The target is 6-carboxy-5,6,7,8-tetrahydropterin synthase from Actinomycetes.

Target sequence: MTTTTEQAPDGTFTISKRFTFDAAHQLTSLGPDHMCARLHGHGYRVEAVLSCAEDELVPPGFVVDFKDLEPLARYIKDTLDHRNLNEVLGFEPTSELLARHLAHWFLTHFTPAVADRLIQIRVSETEKTWATYTLNRRTA

Starting nanobody, numbered sequentially along the chain: QVQLVETGGGLVQPGGSLRLSCTASGFTVSNFAMTWYRQAPGKQRELVAVIGPRNGKTNYTDSVRGRFTISRDNTKNMVYLQMNSLKPEDTAVYYCNVDILPSWGQGTQVTVSS

Computed backbone of the complex, before any changes:
């Protein structure tokens, strides 16, 4: 005798954690007269956004423990904070490209239990604007 | 000029294997995360695999884990995707990318059909 125990998950849980740092950059491809073509500093905000289905929470009821995100905080502090991002990263660090870089870094520096739940990295250089890189890896 | 050229696609039977190559110029592949993405008709481009800079650590989307392997040959400045146990749902155009390249190349077509 089987009973109907299957029920599709009704929703998903999404969590985010914000990280901040200060760094300098320039966008040399914009020509020498553009404001961003000169080296200057910003306060950066980074958000890692993680998600899981309703039935995939880990005990005691987490998407991940926020403490498990410490490797990203350490990378930002040790590698990006108070640095020239052009030199450290080797590319022109628009907020969009920095977001993608951090997503790929996340995927290669966390265990699958954490990395596989990352859905977005968001980066802001101002209080009002954000760039988001969304990982598309859903099966059809 | 930073450039990536994907090769190695083709037609293969289910259960078969292919090795895709990504030839890089204008930068050193070991200094950056290198990725493979794929796009099937009517679908969004999706991540397949990534290999980290210097540390060589890898990550894969779940549908290919255990079947596909991303690797790097620093002496040839190339990145590879070894695809084993291919399935019809792996049919797509495959793209190699690097953090410093904001756009996609032409890709290489992989078709898995009986």

All structures and binding changes here are computational predictions, not measurements.

The first variant puts alanine in place of the nanobody's Ile51 and glycine in place of its Pro102. The isoleucine only grazes target Thr108, and the proline brushes target Leu97 and Arg100. The pair is predicted to bind far worse, with no reliable placement on the target. Since so little direct contact is at stake, one or both original residues may help hold the binding loops in shape.

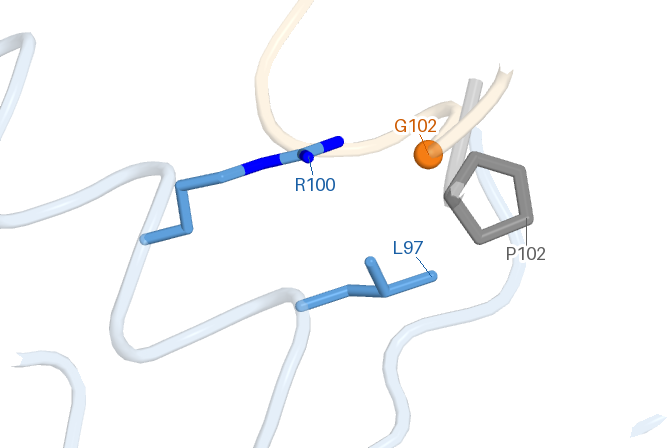
Glycine in place of Pro102, overlaid on the starting pose near target Leu97 and Arg100, with the old side chain gray, the new residue orange and target residues blue. The close-ups each come from a single predicted structure, whose polar contacts are dashed; the text counts only contacts that most of the models share.

Next come tyrosine in place of Phe32, which lightly touches target Leu89 and Gly90, and arginine in place of Gly52, which skims target Thr108. These mutations are expected to reduce affinity sharply. No convincing complex emerges, possibly because a long arginine is hard to fit where glycine sat.

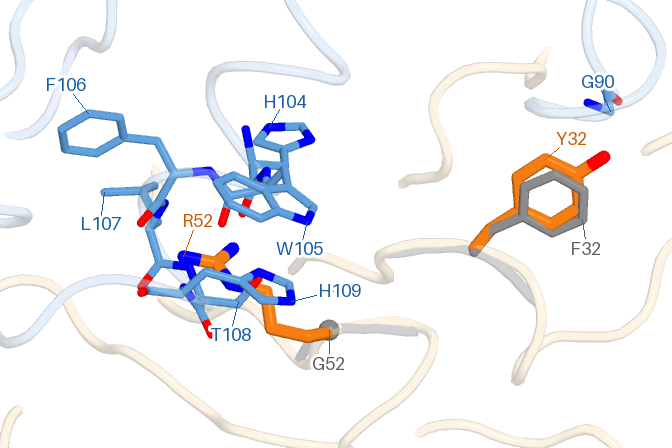
Arginine in place of Gly52 and tyrosine in place of Phe32, overlaid on the starting pose beside target Gly90 and His104 through His109.

In the CDR2 loop, leucine in place of Ile51 is paired with lysine in place of Asn59. While Ile51 hardly reaches the target, Asn59 rests against target Leu107 and hydrogen-bonds to its backbone. The variant is predicted to bind much worse, and its position is uncertain. Losing the asparagine's fit could matter, as could reshaping the loop.

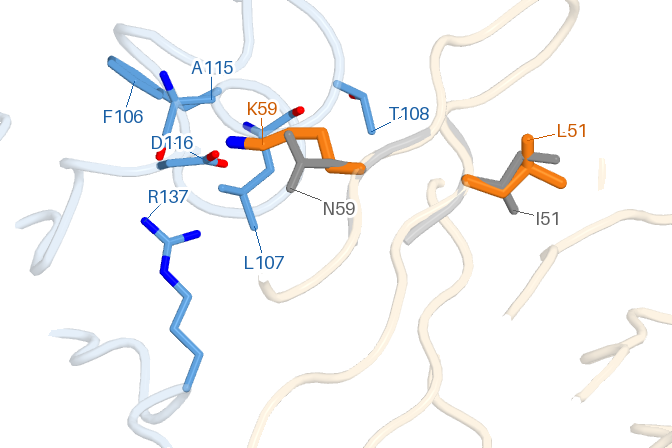
Lysine in place of Asn59 and leucine in place of Ile51, overlaid on the starting pose near target Leu107, Thr108 and Asp116.

Leucine in place of Ile51 appears again, now with proline in place of Gly52, so both mutations fall at the edge of target Thr108. This is predicted to diminish binding greatly, leaving no dependable pose. Proline may restrict a backbone that needs freedom, though every variant lacking Ile51 so far fares similarly.

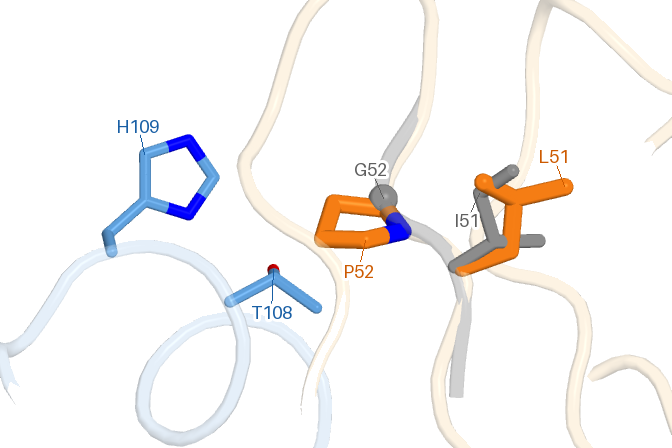
Proline in place of Gly52 and leucine in place of Ile51, overlaid on the starting pose by target Thr108 and His109.

Over in CDR3, a variant carries asparagine in place of Asp99 and leucine in place of Ile100. Both original residues lean on target Phe91, and the aspartate also hydrogen-bonds to target His101 and His104 and, through its backbone, Arg100. The mutations are expected to reduce affinity substantially. There is no trustworthy pose to inspect, but the histidines may prefer an acidic partner, or leucine's branching may fit poorly.

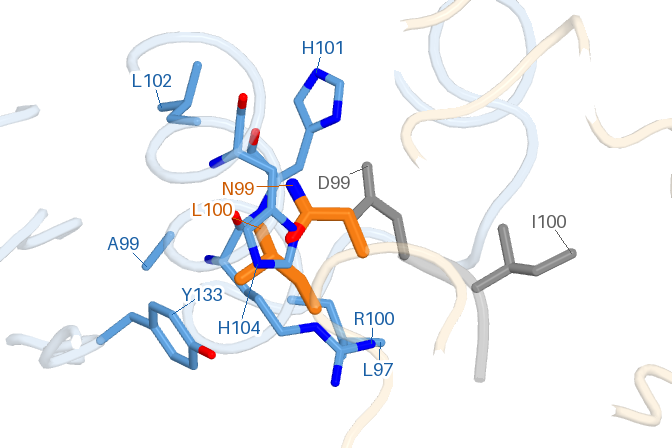
Asparagine in place of Asp99 and leucine in place of Ile100, overlaid on the starting pose near target Arg100, His101 and His104.

Another variant has tyrosine in place of Thr35, which sits against target His104, and methionine in place of Ile100, the neighbor of target Phe91. It is predicted to bind far worse and finds no clear docking arrangement. A plausible cause is that the tyrosine ring crowds the histidine.

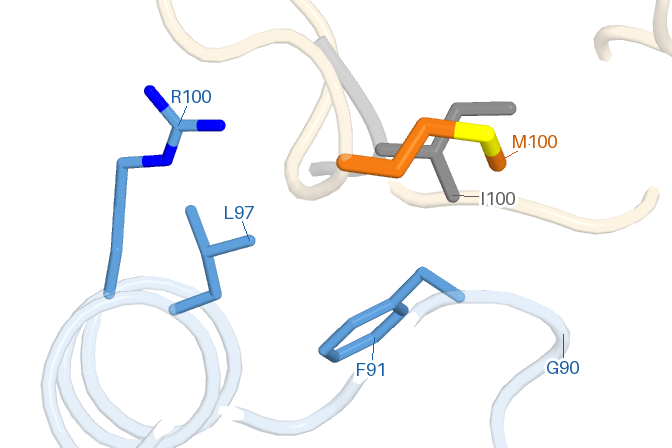
Methionine in place of Ile100, overlaid on the starting pose among target Gly90, Phe91, Leu97 and Arg100.

Aspartate in place of Asn55 comes together with phenylalanine in place of Ile100. The asparagine hydrogen-bonds to target His109, and the isoleucine contacts target Phe91. This combination is expected to enhance affinity greatly and becomes the working design. Asp55 only grazes His109, while Phe100 keeps the contact with Phe91. The binder's Phe32, Val50 and Lys57 also gain contacts with target Phe91, His104 and Thr108, respectively. A cluster of aromatic rings around Phe91 is an appealing explanation, although neither mutation is tested alone.

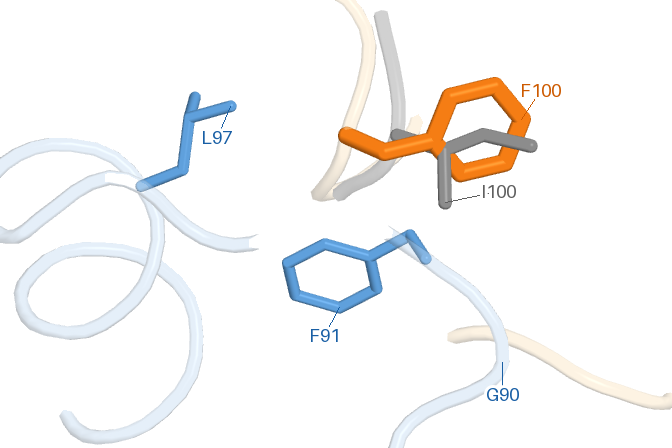
Phenylalanine in place of Ile100, with target Gly90, Phe91 and Leu97.

On that background, valine goes in place of Asn59 and tryptophan in place of Val98. Asn59 bonds to the backbone of target Leu107, and Val98 uses its own backbone to bond to target Arg100. The change is predicted to diminish binding severely, with no credible pose. Valine's side chain cannot form a hydrogen bond, and tryptophan may be too bulky for the base of CDR3.

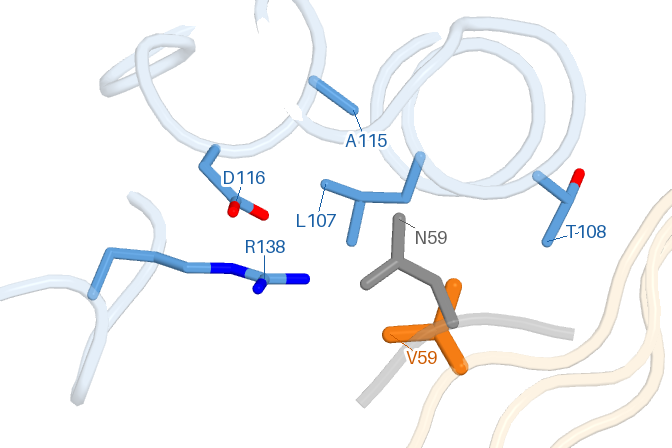
Valine in place of Asn59, near target Leu107, Thr108, Ala115 and Asp116.

The next pair is leucine in place of Thr35 and tyrosine in place of Lys57, whose side chains meet target His104 and Thr108, respectively. The variant is predicted to bind much worse. Tyr57 lies against target Thr108 and His109 and adds a backbone hydrogen bond to the former. Leu35 still touches His104, but the binder's Tyr37 loses its hydrogen bond to that histidine and Val50 loses its packing there. The larger leucine may be disturbing its neighbors.

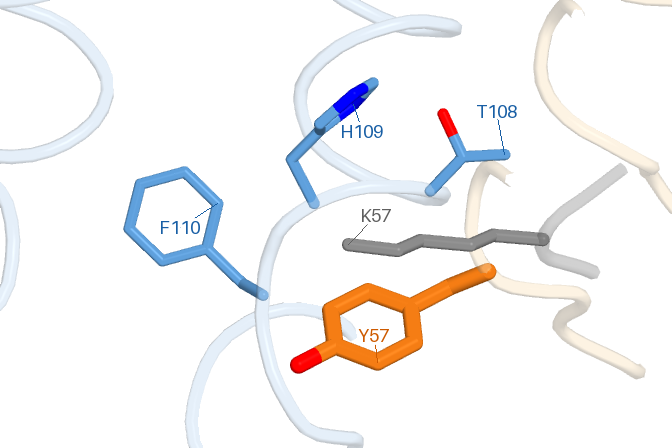
Tyrosine in place of Lys57, alongside target Thr108, His109 and Phe110.

Glutamine in place of Asn59, the partner of target Leu107, is combined with isoleucine in place of Phe100, restoring the original residue beside target Phe91. This is expected to reduce affinity. Gln59 keeps the Leu107 contacts and also reaches target Ala115 and the backbone of Phe110, while Ile100 still meets Phe91. The contacts alone do not explain the decline, though it fits a preference for phenylalanine at binder position 100.

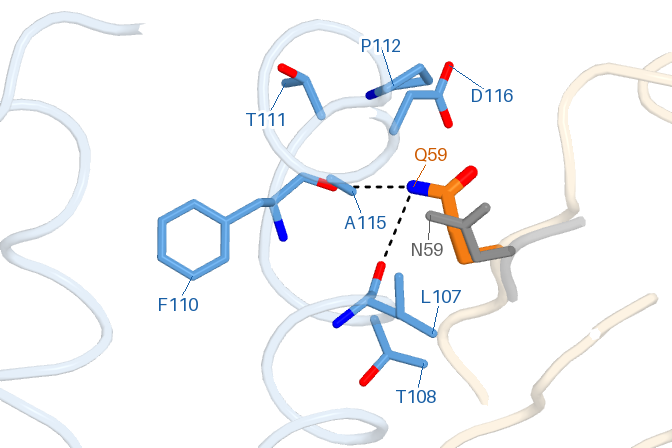
Glutamine in place of Asn59, with target Leu107, Phe110, Pro112 and Ala115.

A further variant places two large rings in CDR3: tryptophan in place of Phe100, which rests on target Phe91, and tyrosine in place of Leu101, whose backbone bonds to target Arg100. It is predicted to bind far worse, and no well-defined complex forms. The added bulk may exceed the space available.

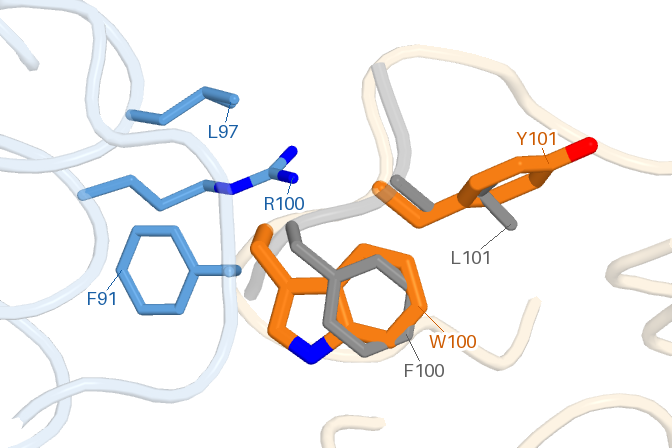
Tryptophan in place of Phe100 and tyrosine in place of Leu101, near target Phe91, Leu97 and Arg100.

Serine in place of Gly52 arrives with glutamate in place of Asp99. The glycine scarcely meets target Thr108, while the aspartate bonds to target Arg100, His101 and His104. The mutations are predicted to boost binding, and both join the working design. Ser52 settles against Thr108, and the binder's Asp55 gains a hydrogen bond to target His109. Glu99 reaches target Phe91 and keeps the bonds to Arg100 and His101, though not His104. Binder Tyr37 and Val98 also lose hydrogen bonds, so closer packing by the slightly longer side chains may outweigh some polar losses.

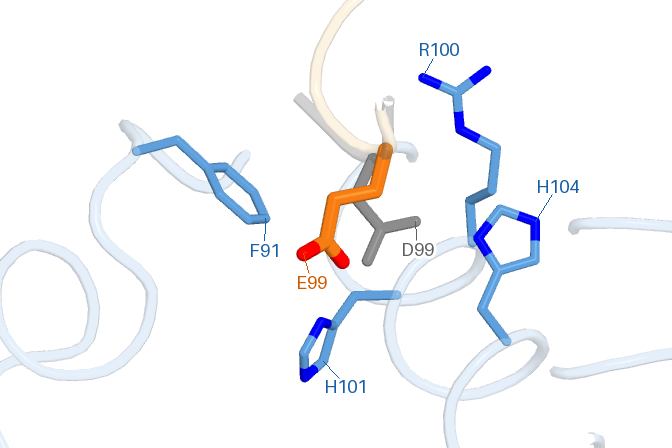
Glutamate in place of Asp99, among target Phe91, Arg100, His101 and His104.

Then comes glutamate in place of Ser52, which contacts target Thr108, with glycine in place of Leu101, the backbone partner of target Arg100. The variant is predicted to bind worse, and it docks differently. Glu52 now touches target Phe91 and forms a salt bridge with Arg100, while Gly101 bonds through its backbone to target Trp105 and His109. A long, charged side chain or a looser CDR3 may disfavor the earlier arrangement.

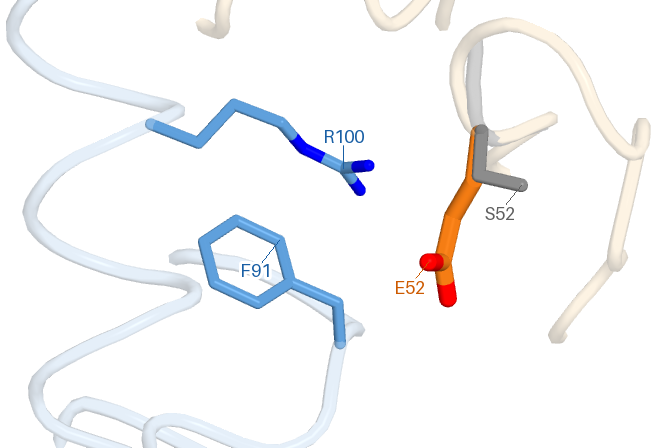
Glutamate in place of Ser52 near target Phe91 and Arg100, with the earlier binder overlaid on the new pose.

Serine in place of Thr35 is paired with tyrosine in place of Asn59, altering the residues that meet target His104 and Leu107, respectively. This is expected to enhance affinity, and both mutations are carried forward. Tyr59 spreads across target Leu107, Thr108 and Ala115 and hydrogen-bonds to target Asp116 and Arg137. Ser35 draws back from His104, binder Tyr37 regains its bond to that histidine, and binder Asn97 bonds to target Arg100. A ring tipped with a hydroxyl seems well suited to a nonpolar patch with a charged rim, though the smaller serine may contribute too.

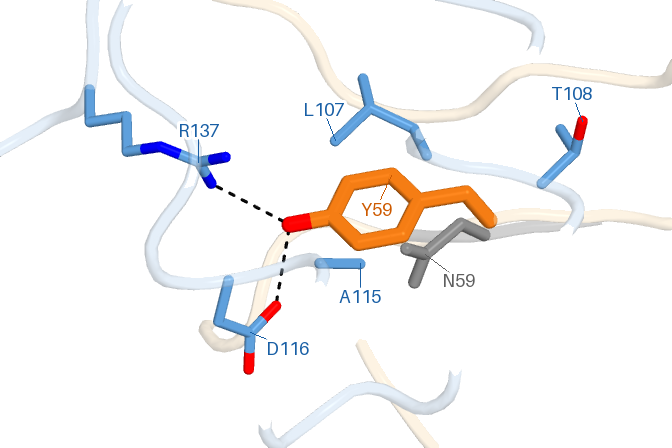
Tyrosine in place of Asn59, with target Leu107, Thr108, Ala115, Asp116 and Arg137.

Histidine in place of Lys57, which now lies along target Thr108 and His109, accompanies asparagine in place of Tyr59, the ring covering target Leu107 and Ala115. Together they are predicted to diminish binding. His57 keeps the lysine's contacts, but Asn59 reaches only Leu107, giving up the bonds to target Asp116 and Arg137. That supports a role for the tyrosine without ruling out a cost from histidine.

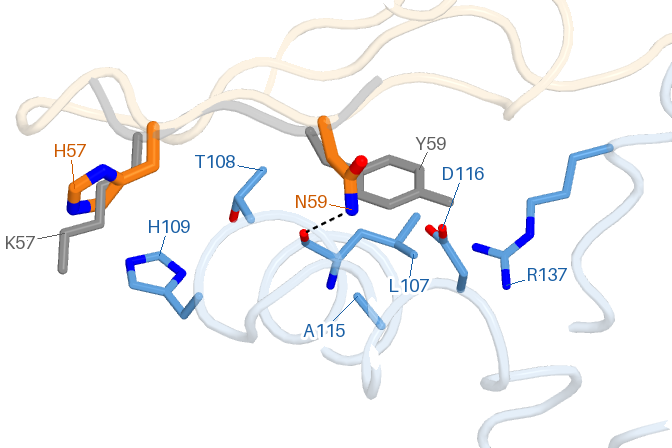
Asparagine in place of Tyr59 and histidine in place of Lys57, near target Leu107, Thr108, His109, Asp116 and Arg137.

Glycine in place of Ser35 comes with valine in place of Leu101. The serine only brushes target His104, and the leucine's backbone bonds to target Arg100. Predicted binding is essentially unchanged, so the working design stays as it is. Gly35 has no lasting target contact, binder Ala33 now meets His104, and binder Tyr37 loses its bond to target Tyr133. Val101 preserves the backbone bond, which probably explains why the smaller side chain is tolerated.

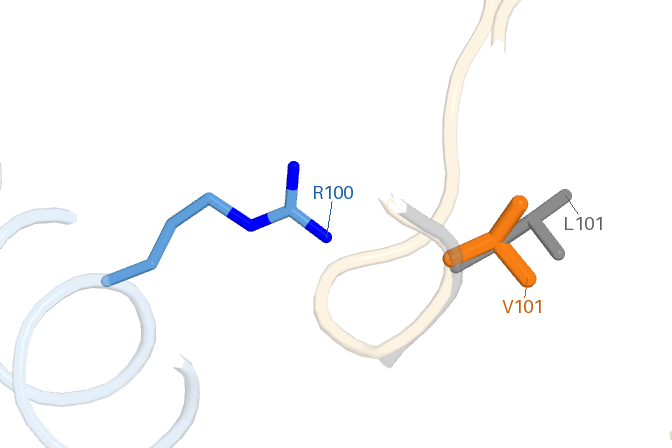
Valine in place of Leu101, beside target Arg100.

The best design overall carries Ser35, Ser52, Asp55, Tyr59, Glu99 and Phe100, and is predicted to bind far better than the starting nanobody.

Final sequence: QVQLVETGGGLVQPGGSLRLSCTASGFTVSNFAMSWYRQAPGKQRELVAVISPRDGKTYYTDSVRGRFTISRDNTKNMVYLQMNSLKPEDTAVYYCNVEFLPSWGQGTQVTVSS

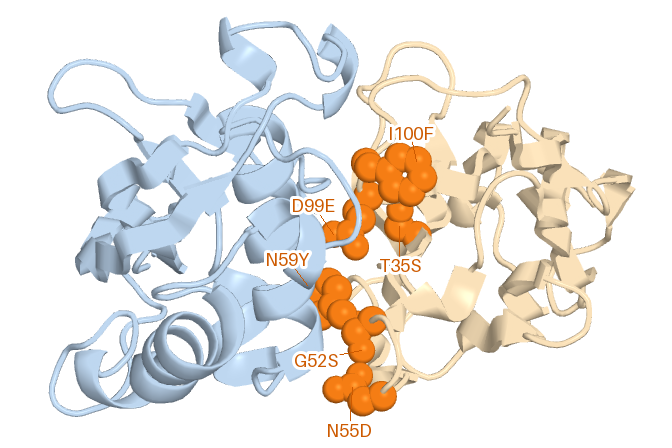
The final complex, with the target pale blue, the binder pale orange and the side chains that differ from the start as orange spheres.

The predictions favor a binder that grips the target helix running through Arg100, His101, His104, Leu107, Thr108 and His109, with aromatic support on either side. Because the mutations come in pairs, individual preferences remain inferences. On one side, the binder's Phe100 and Phe32 gather around target Phe91. On the other, its Tyr59 covers target Leu107 and Ala115 while bonding to Asp116 and Arg137.

Between them, the favored binder has glutamate at 99 for target His101, serine at 52 against target Thr108, and Asp55 and Lys57 beside target His109. A small residue at 35 appears to leave room for the binder's Tyr37 and Val50 to engage target His104. Binder position 101 works through its backbone, with leucine or valine both apparently acceptable.

The predictions argue against variants that put bulk at 35 or 98, enlarge 100 and 101 together, put proline or long charged residues at 52, remove the charge at 99, or disturb Ile51 and Pro102. Added contacts at one position are not enough, and the favored designs are those that also keep the surrounding interface largely intact.